# Side-chain edits at a nanobody interface with an Oenococcus oeni DUF4811 protein

A phenylalanine on a strand of the target, its ring met by aliphatic side chains from the binder's CDR3 loop, is the most distinctive residue of this site. The target is a DUF4811 domain-containing protein from Oenococcus oeni, possibly a single domain of it, and the binder is a nanobody (VHH).

Target sequence: SQTLLIADTHYHWGTELKVISSKKTIYPLVNFPGSNHILVYQNINQGKEQKQIYVYKGSTQSHKSQTTYSNGITVKLLINQSQKNASRIKSVSQYRYTNKADQILFAGIINNHQIKKNTVSFVLPRNWFVISKTN

Starting binder sequence: QVQLQESGGGLVQAGGSLRLSCTYSGQSFSRYDMGWFRQAPGKERETVATISPRGDIKQYADAVKGRFTISRDNAKDTVYLEMNSLKPEDTAVYYCASIGLSDFEDLKINWGQGTQVTVSS

A model of the two together, with the target as the first chain:
């Protein structure tokens, strides 16, 4: 078990990198004049920790906002993109065992060595801006 | 009354550098996002760079990424655009803007008068 733990920890032995992505169209909570749109950004202090949030709508038919928090994820902002609609792409990557035998072999020690990266990319057309809440 | 005054434009040869400045007169500069925009003749105004109130988010158009740097000095109520490796296609009137957003819905934008940047080949 110690040898398997070292091998998994340093080399991700018996695994491959798997990325699972989903893409959703997002809509502005507020608009600029002139057909421009806003992705709302806010810095929030929580004790001594700072976190960032991004606020938008998931549908044109709902007044309810949706929020992406920066805690535990990497957020990327891609502006002036050629696509028609703004989108939010969530990507989760982790090492996964390539066969059933390895999955069983590492099952008893794996809980300390699964690596999971979460990335959210906001892909924003030319007429979208990231603007901070003033108050 | 908020007013924005751009300066630092002019004529420069390709490969050269310019530094634009924009002074903000009004209250609460440090609460607003600031931006630089540009408009070439016959084209629509486009985003060049934006900067959040604390400077923790800076955005650049792909065409200027790596060549332009936006910054702000909240003690002087001033925002800057450092333009390096200038190309003829950077020729435009450059506008400074302040952008305020209250209560997730009350948006107010103030534009400067613009400063001409001309990059000769």
């Amino acid at each position: 078990s110690q040898t398997l733990l070292i091998a998994d920890t340093h080399y991700h032995w018996g695994t491959e990198l798997k990325v699972i992505s989903s893409k959703k169209t997002i809509y502005p909570l507020v608009n600029f004049p002139g057909s421009n749109h806003i992705l709302v950004y806010q810095n929030i202090n929580q004790g001594k920790e700072q976190k960032q949030i991004y606020v938008y709508k998931g549908s044109t038919q709902s007044h309810k906002s949706q929020t992406t928090y920066s805690n535990g994820i990497t957020v990327k902002l891609l502006i002036n993109q050629s696509q028609k609609n703004a989108s939010r792409i969530k990507s989760v990557s982790q090492y996964r065992y390539t066969n059933k035998a390895d999955q069983i072999l590492f099952a008893g020690i794996i809980n300390n060595h699964q690596i999971k990266k979460n990335t959210v990319s906001f892909v924003l057309p030319r007429n979208w801006f990231v603007i901070s809440k003033t108050n | 009354q908020v007013q924005l005054q751009e300066s630092g434009g002019g004529l420069v040869q390709a490969g050269g550098s310019l530094r634009l400045s924009c002074t903000y007169s009004g209250q609460s500069f440090s609460r607003y996002d600031m931006g630089w925009f540009r408009q070439a003749p016959g084209k629509e105004r486009e985003t060049v760079a934006t900067i959040s109130p604390r400077g923790d988010i800076k955005q650049y158009a792909d065409a200027v990424k790596g060549r332009f740097t936006i910054s702000r000095d909240n003690a002087k109520d001033t925002v800057y655009l450092e333009m390096n490796s200038l190309k003829p296609e950077d020729t435009a009137v450059y506008y400074c803007a302040s952008i305020g957003l209250s209560d997730f819905e009350d948006l107010k934008i103030n534009w400067g008068q613009g400063t001409q940047v001309t990059v000769s080949s």

All structures are predicted, and each outcome is computed from the modelled interface rather than measured. Numbering runs sequentially along each chain and follows no antibody scheme.

The phenylalanine is target F32, initially contacted by binder I99, L107 and I109. CDR1 lies against target I131, S132 and T134, while CDR2 reaches target Y41 and V130. Each trial edits the best design so far, called the reference, and is compared with it. Edited positions always belong to the binder.

Trial 1. L101S and F104D make two CDR3 residues polar. L101 touches target V30, V40 and I131 and hydrogen-bonds through its backbone to target T134, while F104 touches target L29, V40, V55 and K133. The pair scores below the reference and is dropped. S101 keeps only a backbone bond to target T134, and D104 has no stable partner. Lost hydrophobic contact is the likely cause, though the edits cannot be separated.

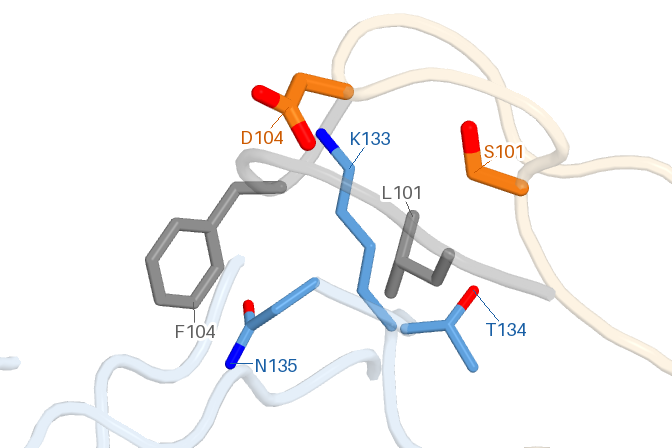
L101S and F104D near target K133, T134 and N135, with the old binder laid onto the new pose; in close-ups, old side chains are gray, new ones orange and target residues blue. Only one of the repeated predictions is pictured each time, with dashes for its possible hydrogen bonds; some don't hold up in repeat predictions, and the text doesn't count them.

Trial 2. I109A shortens a CDR3 side chain that rests against target F32. The variant scores below the reference, so isoleucine stays. A109 makes no lasting contact with the target, which suggests that a methyl group is too short to reach the ring.

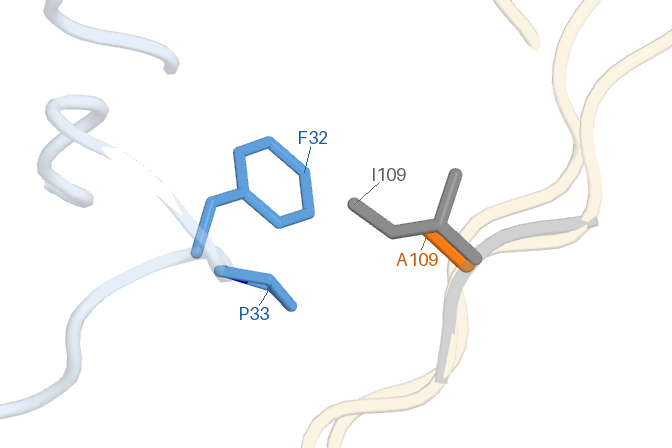
I109A beside target F32 and P33.

Trial 3. L101V trims the leucine lying against target V30, V40 and I131. This design scores above the reference and replaces it. V101 retains target V40 and the backbone bonds to target T134. Elsewhere, binder R31 gains a hydrogen bond to the target T134 backbone, binder T47 bonds to target N36, and binder T50 meets target F129. The smaller, β-branched side chain touches less, but may let the surrounding interface settle better.

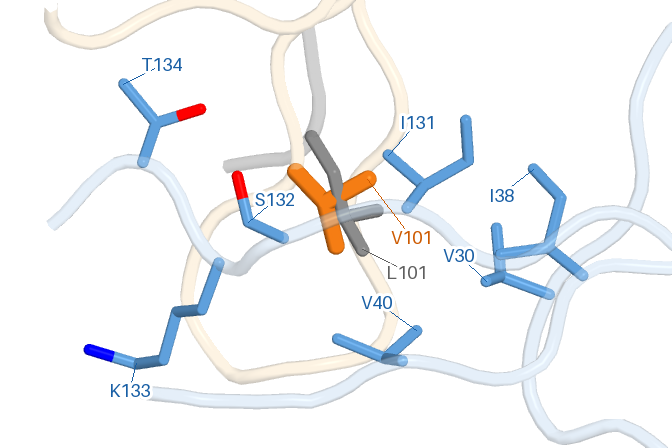
L101V among target V30, I38, V40, I131, S132, K133 and T134.

Trial 4. S102R and F104Y alter CDR3, where S102 grazes target N135 and F104 contacts target V40, Q42, V55 and K133. The result is about level with the reference, and neither edit is kept. R102 lies against target N135, while Y104 holds only target V55 and K133. A gain and a loss may cancel, or both edits may matter little.

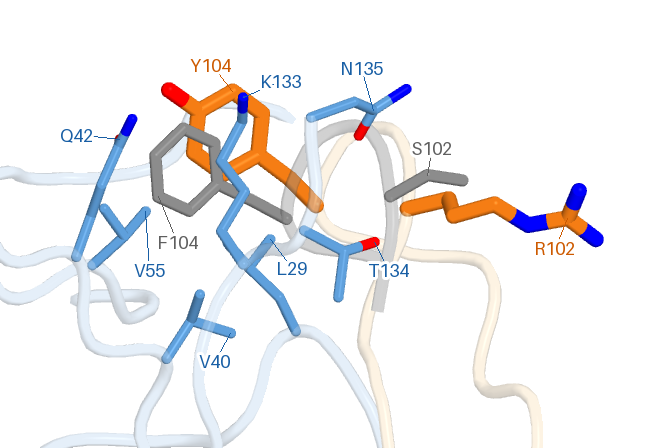
S102R and F104Y with target L29, V40, Q42, V55, K133, T134 and N135.

Trial 5. D33I replaces a CDR1 aspartate that touches target I131 and hydrogen-bonds to target S132, including its backbone. It scores far below the reference and is discarded. I33 contacts target F129 and I131 in a shifted pose. An isoleucine side chain cannot form hydrogen bonds, so the edit probably removes a polar anchor that positions the binder.

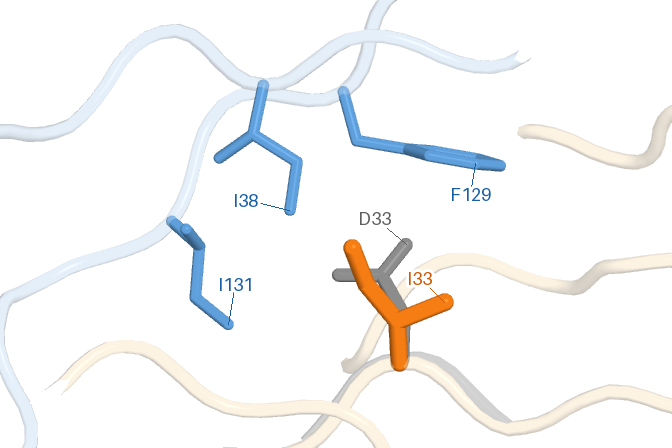
D33I near target I38, F129 and I131, with the old binder laid onto the new pose.

Trial 6. L107I moves the branch point of a CDR3 side chain that contacts target V30, F32 and I38. The isomer scores below the reference, and leucine remains. I107 keeps target F32 and I38 but loses V30, and binder F37 parts from target F32. Because hydrophobicity hardly changes, shape is the likely explanation.

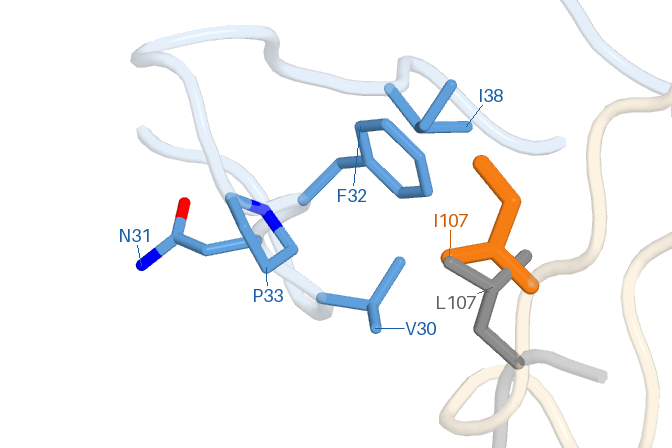
L107I against target V30, N31, F32, P33 and I38.

Trial 7. S102N changes the serine that skims target N135, and L107F enlarges the leucine on target V30, F32 and I38. Together they score below the reference and are set aside. N102 hydrogen-bonds to target N135, and F107 adds target N31 to the leucine's partners. These added contacts do not explain the decline, and neither edit is isolated.

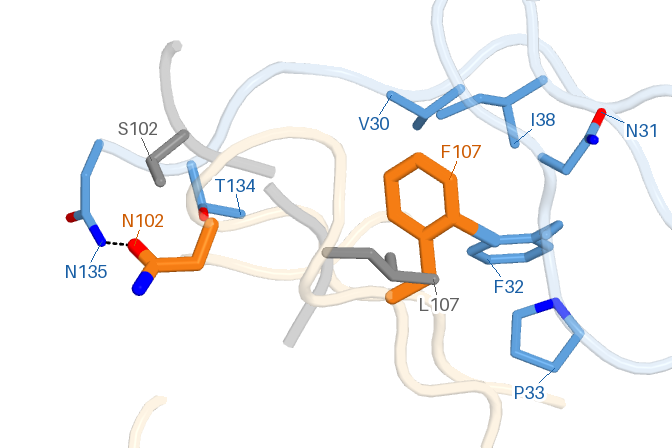
S102N and L107F with target V30, N31, F32, P33, I38, T134 and N135.

Trial 8. L107E puts a carboxylate where leucine meets target V30, F32 and I38. The design scores far below the reference, which stands. E107 touches only target V30, and binder F37 again loses target F32. This nonpolar patch probably offers little to repay the cost of stripping water from a charged group.

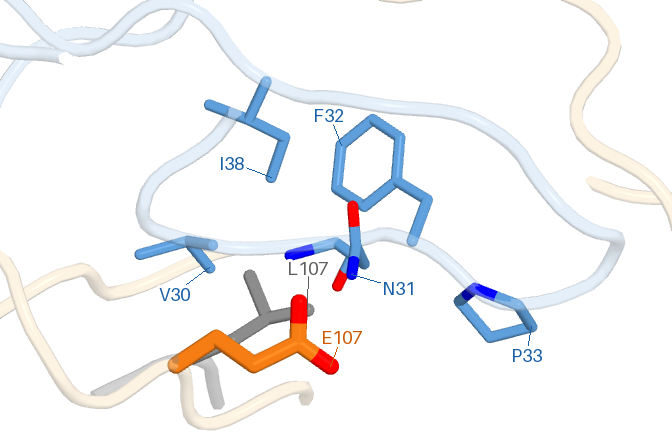
L107E beside target V30, N31, F32, P33 and I38.

Trial 9. D33I is paired with I99F in CDR3. The aspartate bonds to target S132, and I99 touches target F32 and I131. The combination scores below the reference and is not kept. The pose shifts, with I33 against target F32, F129 and I131, and F99 against target F32 and P33. The decline is smaller than with D33I alone, so the new ring may partly offset the missing hydrogen bonds.

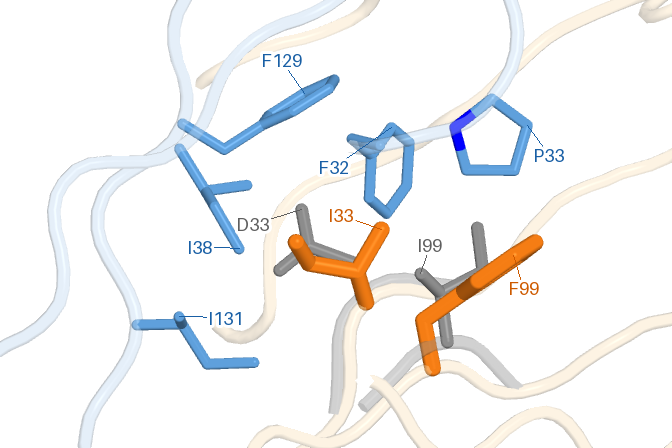
D33I and I99F near target F32, P33, I38, F129 and I131, with the old binder laid onto the new pose.

Trial 10. D33E adds a methylene to the aspartate that contacts target I131 and bonds to target S132. Glutamate scores below the reference and is rejected. E33 preserves those interactions, but binder R31, T50 and Q59 lose their respective contacts with target T134, F129 and I79. Accommodating the longer acid may displace its neighbours; bonding to target S132 is apparently not sufficient by itself.

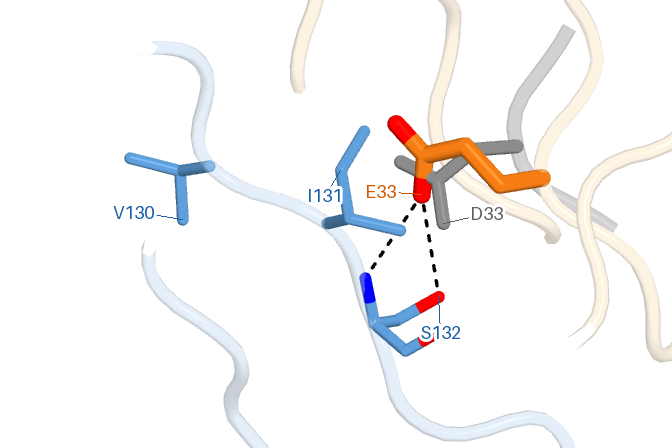
D33E with target V130, I131 and S132.

Trial 11. R31N replaces the CDR1 arginine that hydrogen-bonds to the backbone of target T134. The variant scores on a par with the reference, and arginine is retained. The new asparagine only brushes target S132 and N135, suggesting that the lost bond contributes little.

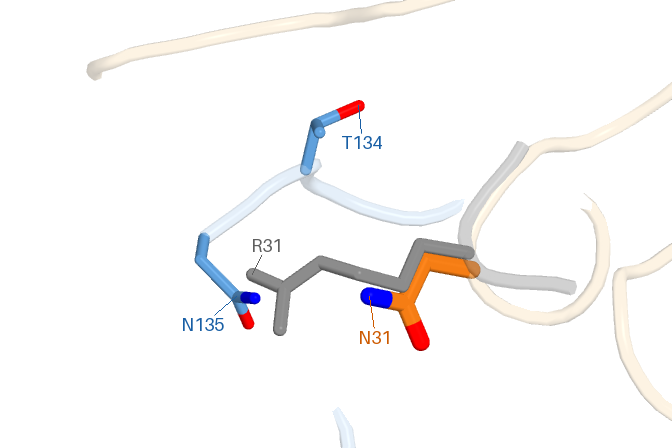
R31N near target T134 and N135.

Trial 12. D33W and S102P change CDR1 and CDR3 together. D33 touches target I131 and bonds to target S132, while S102 has only marginal contact with target N135. Scoring above the reference, the pair is carried forward. W33 lies against target Y41, I131 and S132 and still hydrogen-bonds to that serine, and the P102 backbone bonds to target K133. The indole plausibly adds surface while preserving a polar anchor, and proline may stiffen CDR3, but the gain cannot be assigned to either alone.

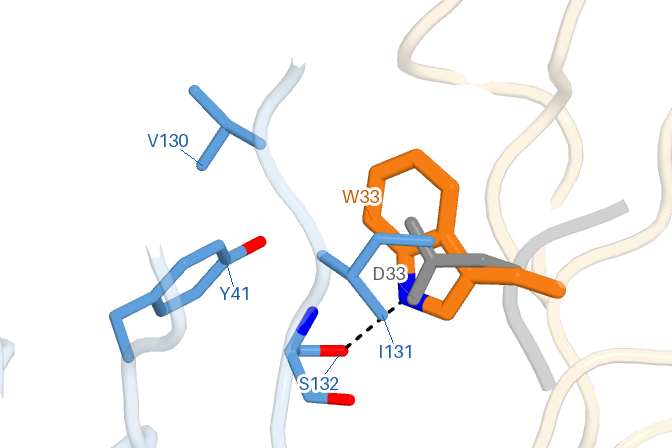
D33W with target Y41, V130, I131 and S132.

Trial 13. F104L removes a ring that now contacts target L29, V40, Y41, Q42, V55 and K133. The design scores about the same as the reference, so phenylalanine stays. L104 touches just target V40 and K133, and binder P102 loses its bond to that lysine. A smaller hydrophobic group seems adequate, implying that the ring's wider contacts add little.

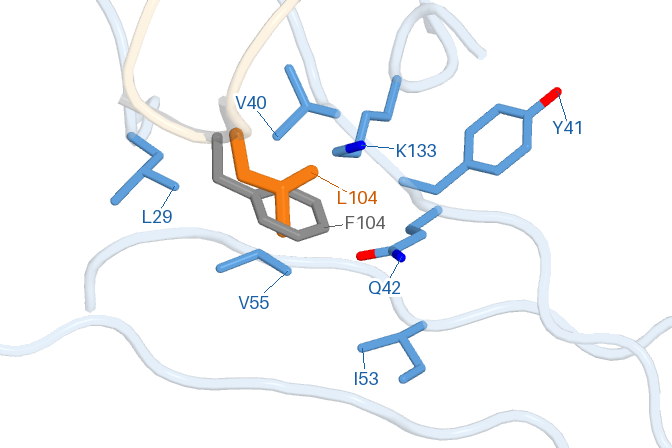
F104L among target L29, V40, Y41, Q42, I53, V55 and K133.

Trial 14. I57Y changes a CDR2 residue that scarcely reaches target Y41, and L107G removes the side chain resting on target V30 and F32. The result scores far below the reference, and both edits are dropped. Y57 merely grazes target V130, as G107 does target V30. Losing the leucine is the likelier cause, given the other substitutions at 107, although I57Y may contribute.

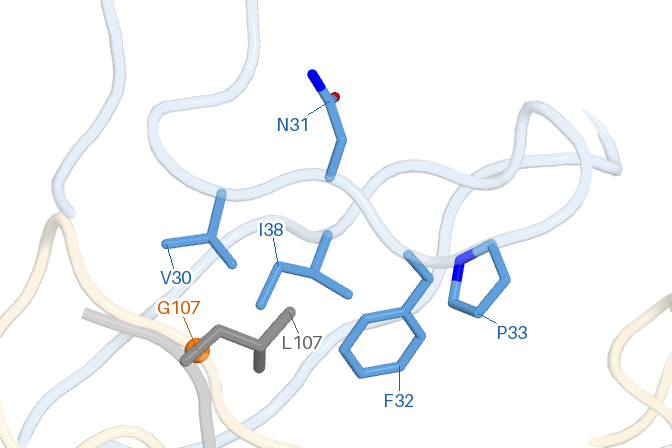
L107G beside target V30, N31, F32, P33 and I38.

Trial 15. W33D restores the original aspartate, and V101F enlarges the valine. W33 contacts target Y41, I131 and S132, and V101 touches target V40 and K133. This pair scores far below the reference and is discarded. D33 recovers its earlier bonds to target S132 but does not reach Y41. F101 spreads over target V30, I38, V40, I131 and K133 with its backbone bonds intact. Loss of the indole, crowding at 101, or both may be responsible.

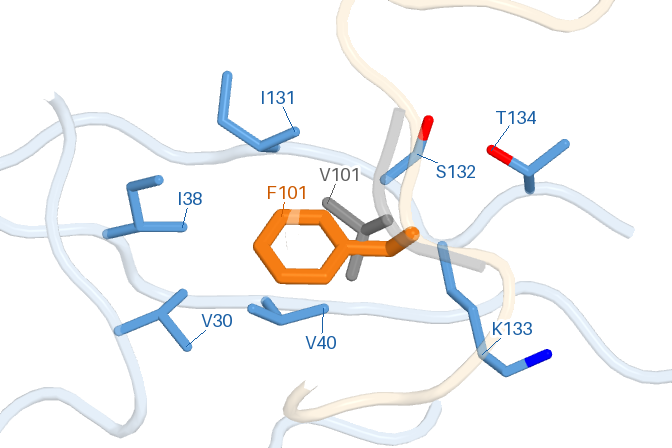
V101F among target V30, I38, V40, I131, S132, K133 and T134.

Trial 16. D106E lengthens a CDR3 acid that is in glancing contact with target V30. It scores roughly level with the reference and is not adopted. E106 is just as loosely associated with that valine, consistent with a position at the margin of the interface.

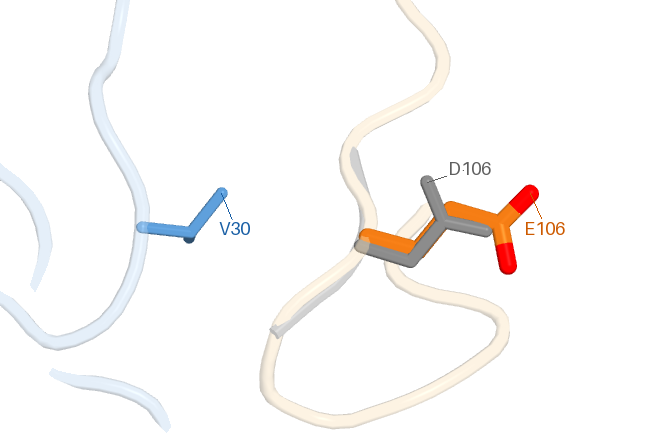
D106E near target V30.

Trial 17. F104R substitutes a cation for the ring on target L29, V40, Y41, Q42, V55 and K133. Arginine scores below the reference, which is unchanged. R104 finds no persistent partner, and binder P102 loses its bond to target K133. A charged group probably prefers solvent to this partly nonpolar surface, and the nearby lysine may repel it.

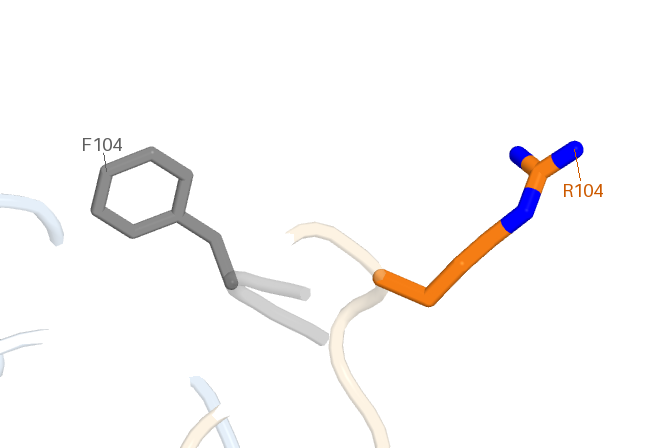
F104R, with the old binder laid onto the new pose and no target residue close enough to be drawn.

Trial 18. I109L rearranges the side chain that now touches target F32 and P33. The design scores above the reference and takes its place. L109 keeps the same partners, while binder T47 and T50 gain contact with target F32 and binder L107 regains target I38. Hydrogen bonds to target S35 and N36 are lost. Closer nonpolar packing around the phenylalanine plausibly outweighs that loss.

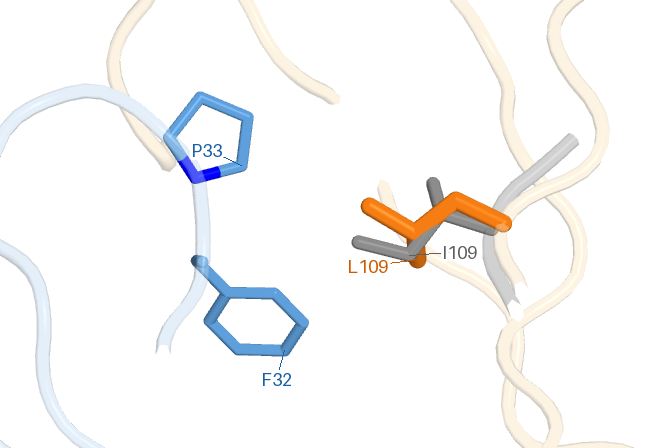
I109L against target F32 and P33.

The best design overall carries D33W, L101V, S102P and I109L. It scores far above the starting design, and its interface is predicted with confidence.

Final binder sequence: QVQLQESGGGLVQAGGSLRLSCTYSGQSFSRYWMGWFRQAPGKERETVATISPRGDIKQYADAVKGRFTISRDNAKDTVYLEMNSLKPEDTAVYYCASIGVPDFEDLKLNWGQGTQVTVSS

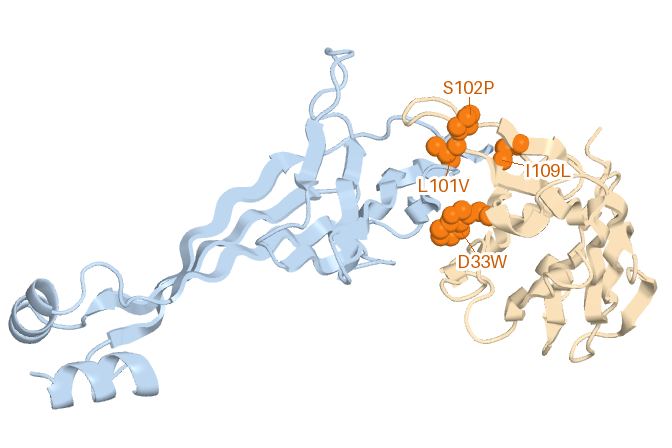
The whole final complex, with the target pale blue, the binder pale orange and the side chains that differ from the start as orange spheres.

The predictions favor a binder that encloses target F32, here with binder F37, T47, T50, I99, L107 and L109. Leucine is the preferred residue among those tried at both 107 and 109, where even its isomer scores lower. At binder 101 they favor a compact hydrophobic valine whose backbone pairs with target T134. Binder 104 suits an uncharged, largely nonpolar side chain near target V40 and K133, with phenylalanine and leucine about equal. At binder 33 they favor a residue that hydrogen-bonds to target S132, and the best result comes from tryptophan, which also reaches target Y41, together with proline at binder 102.

The changes to avoid, by the same predictions, are charge at binder 104 or 107, truncation at 107 or 109, and isoleucine or glutamate at 33. Serine at 101 and phenylalanine at 101 or 107 also appear unfavorable, although each is seen only alongside another edit. Binder 31 and 106 tolerate the substitutions tried. Across the site, predicted binding seems to depend more on side-chain shape and polarity than on how many target residues a side chain touches.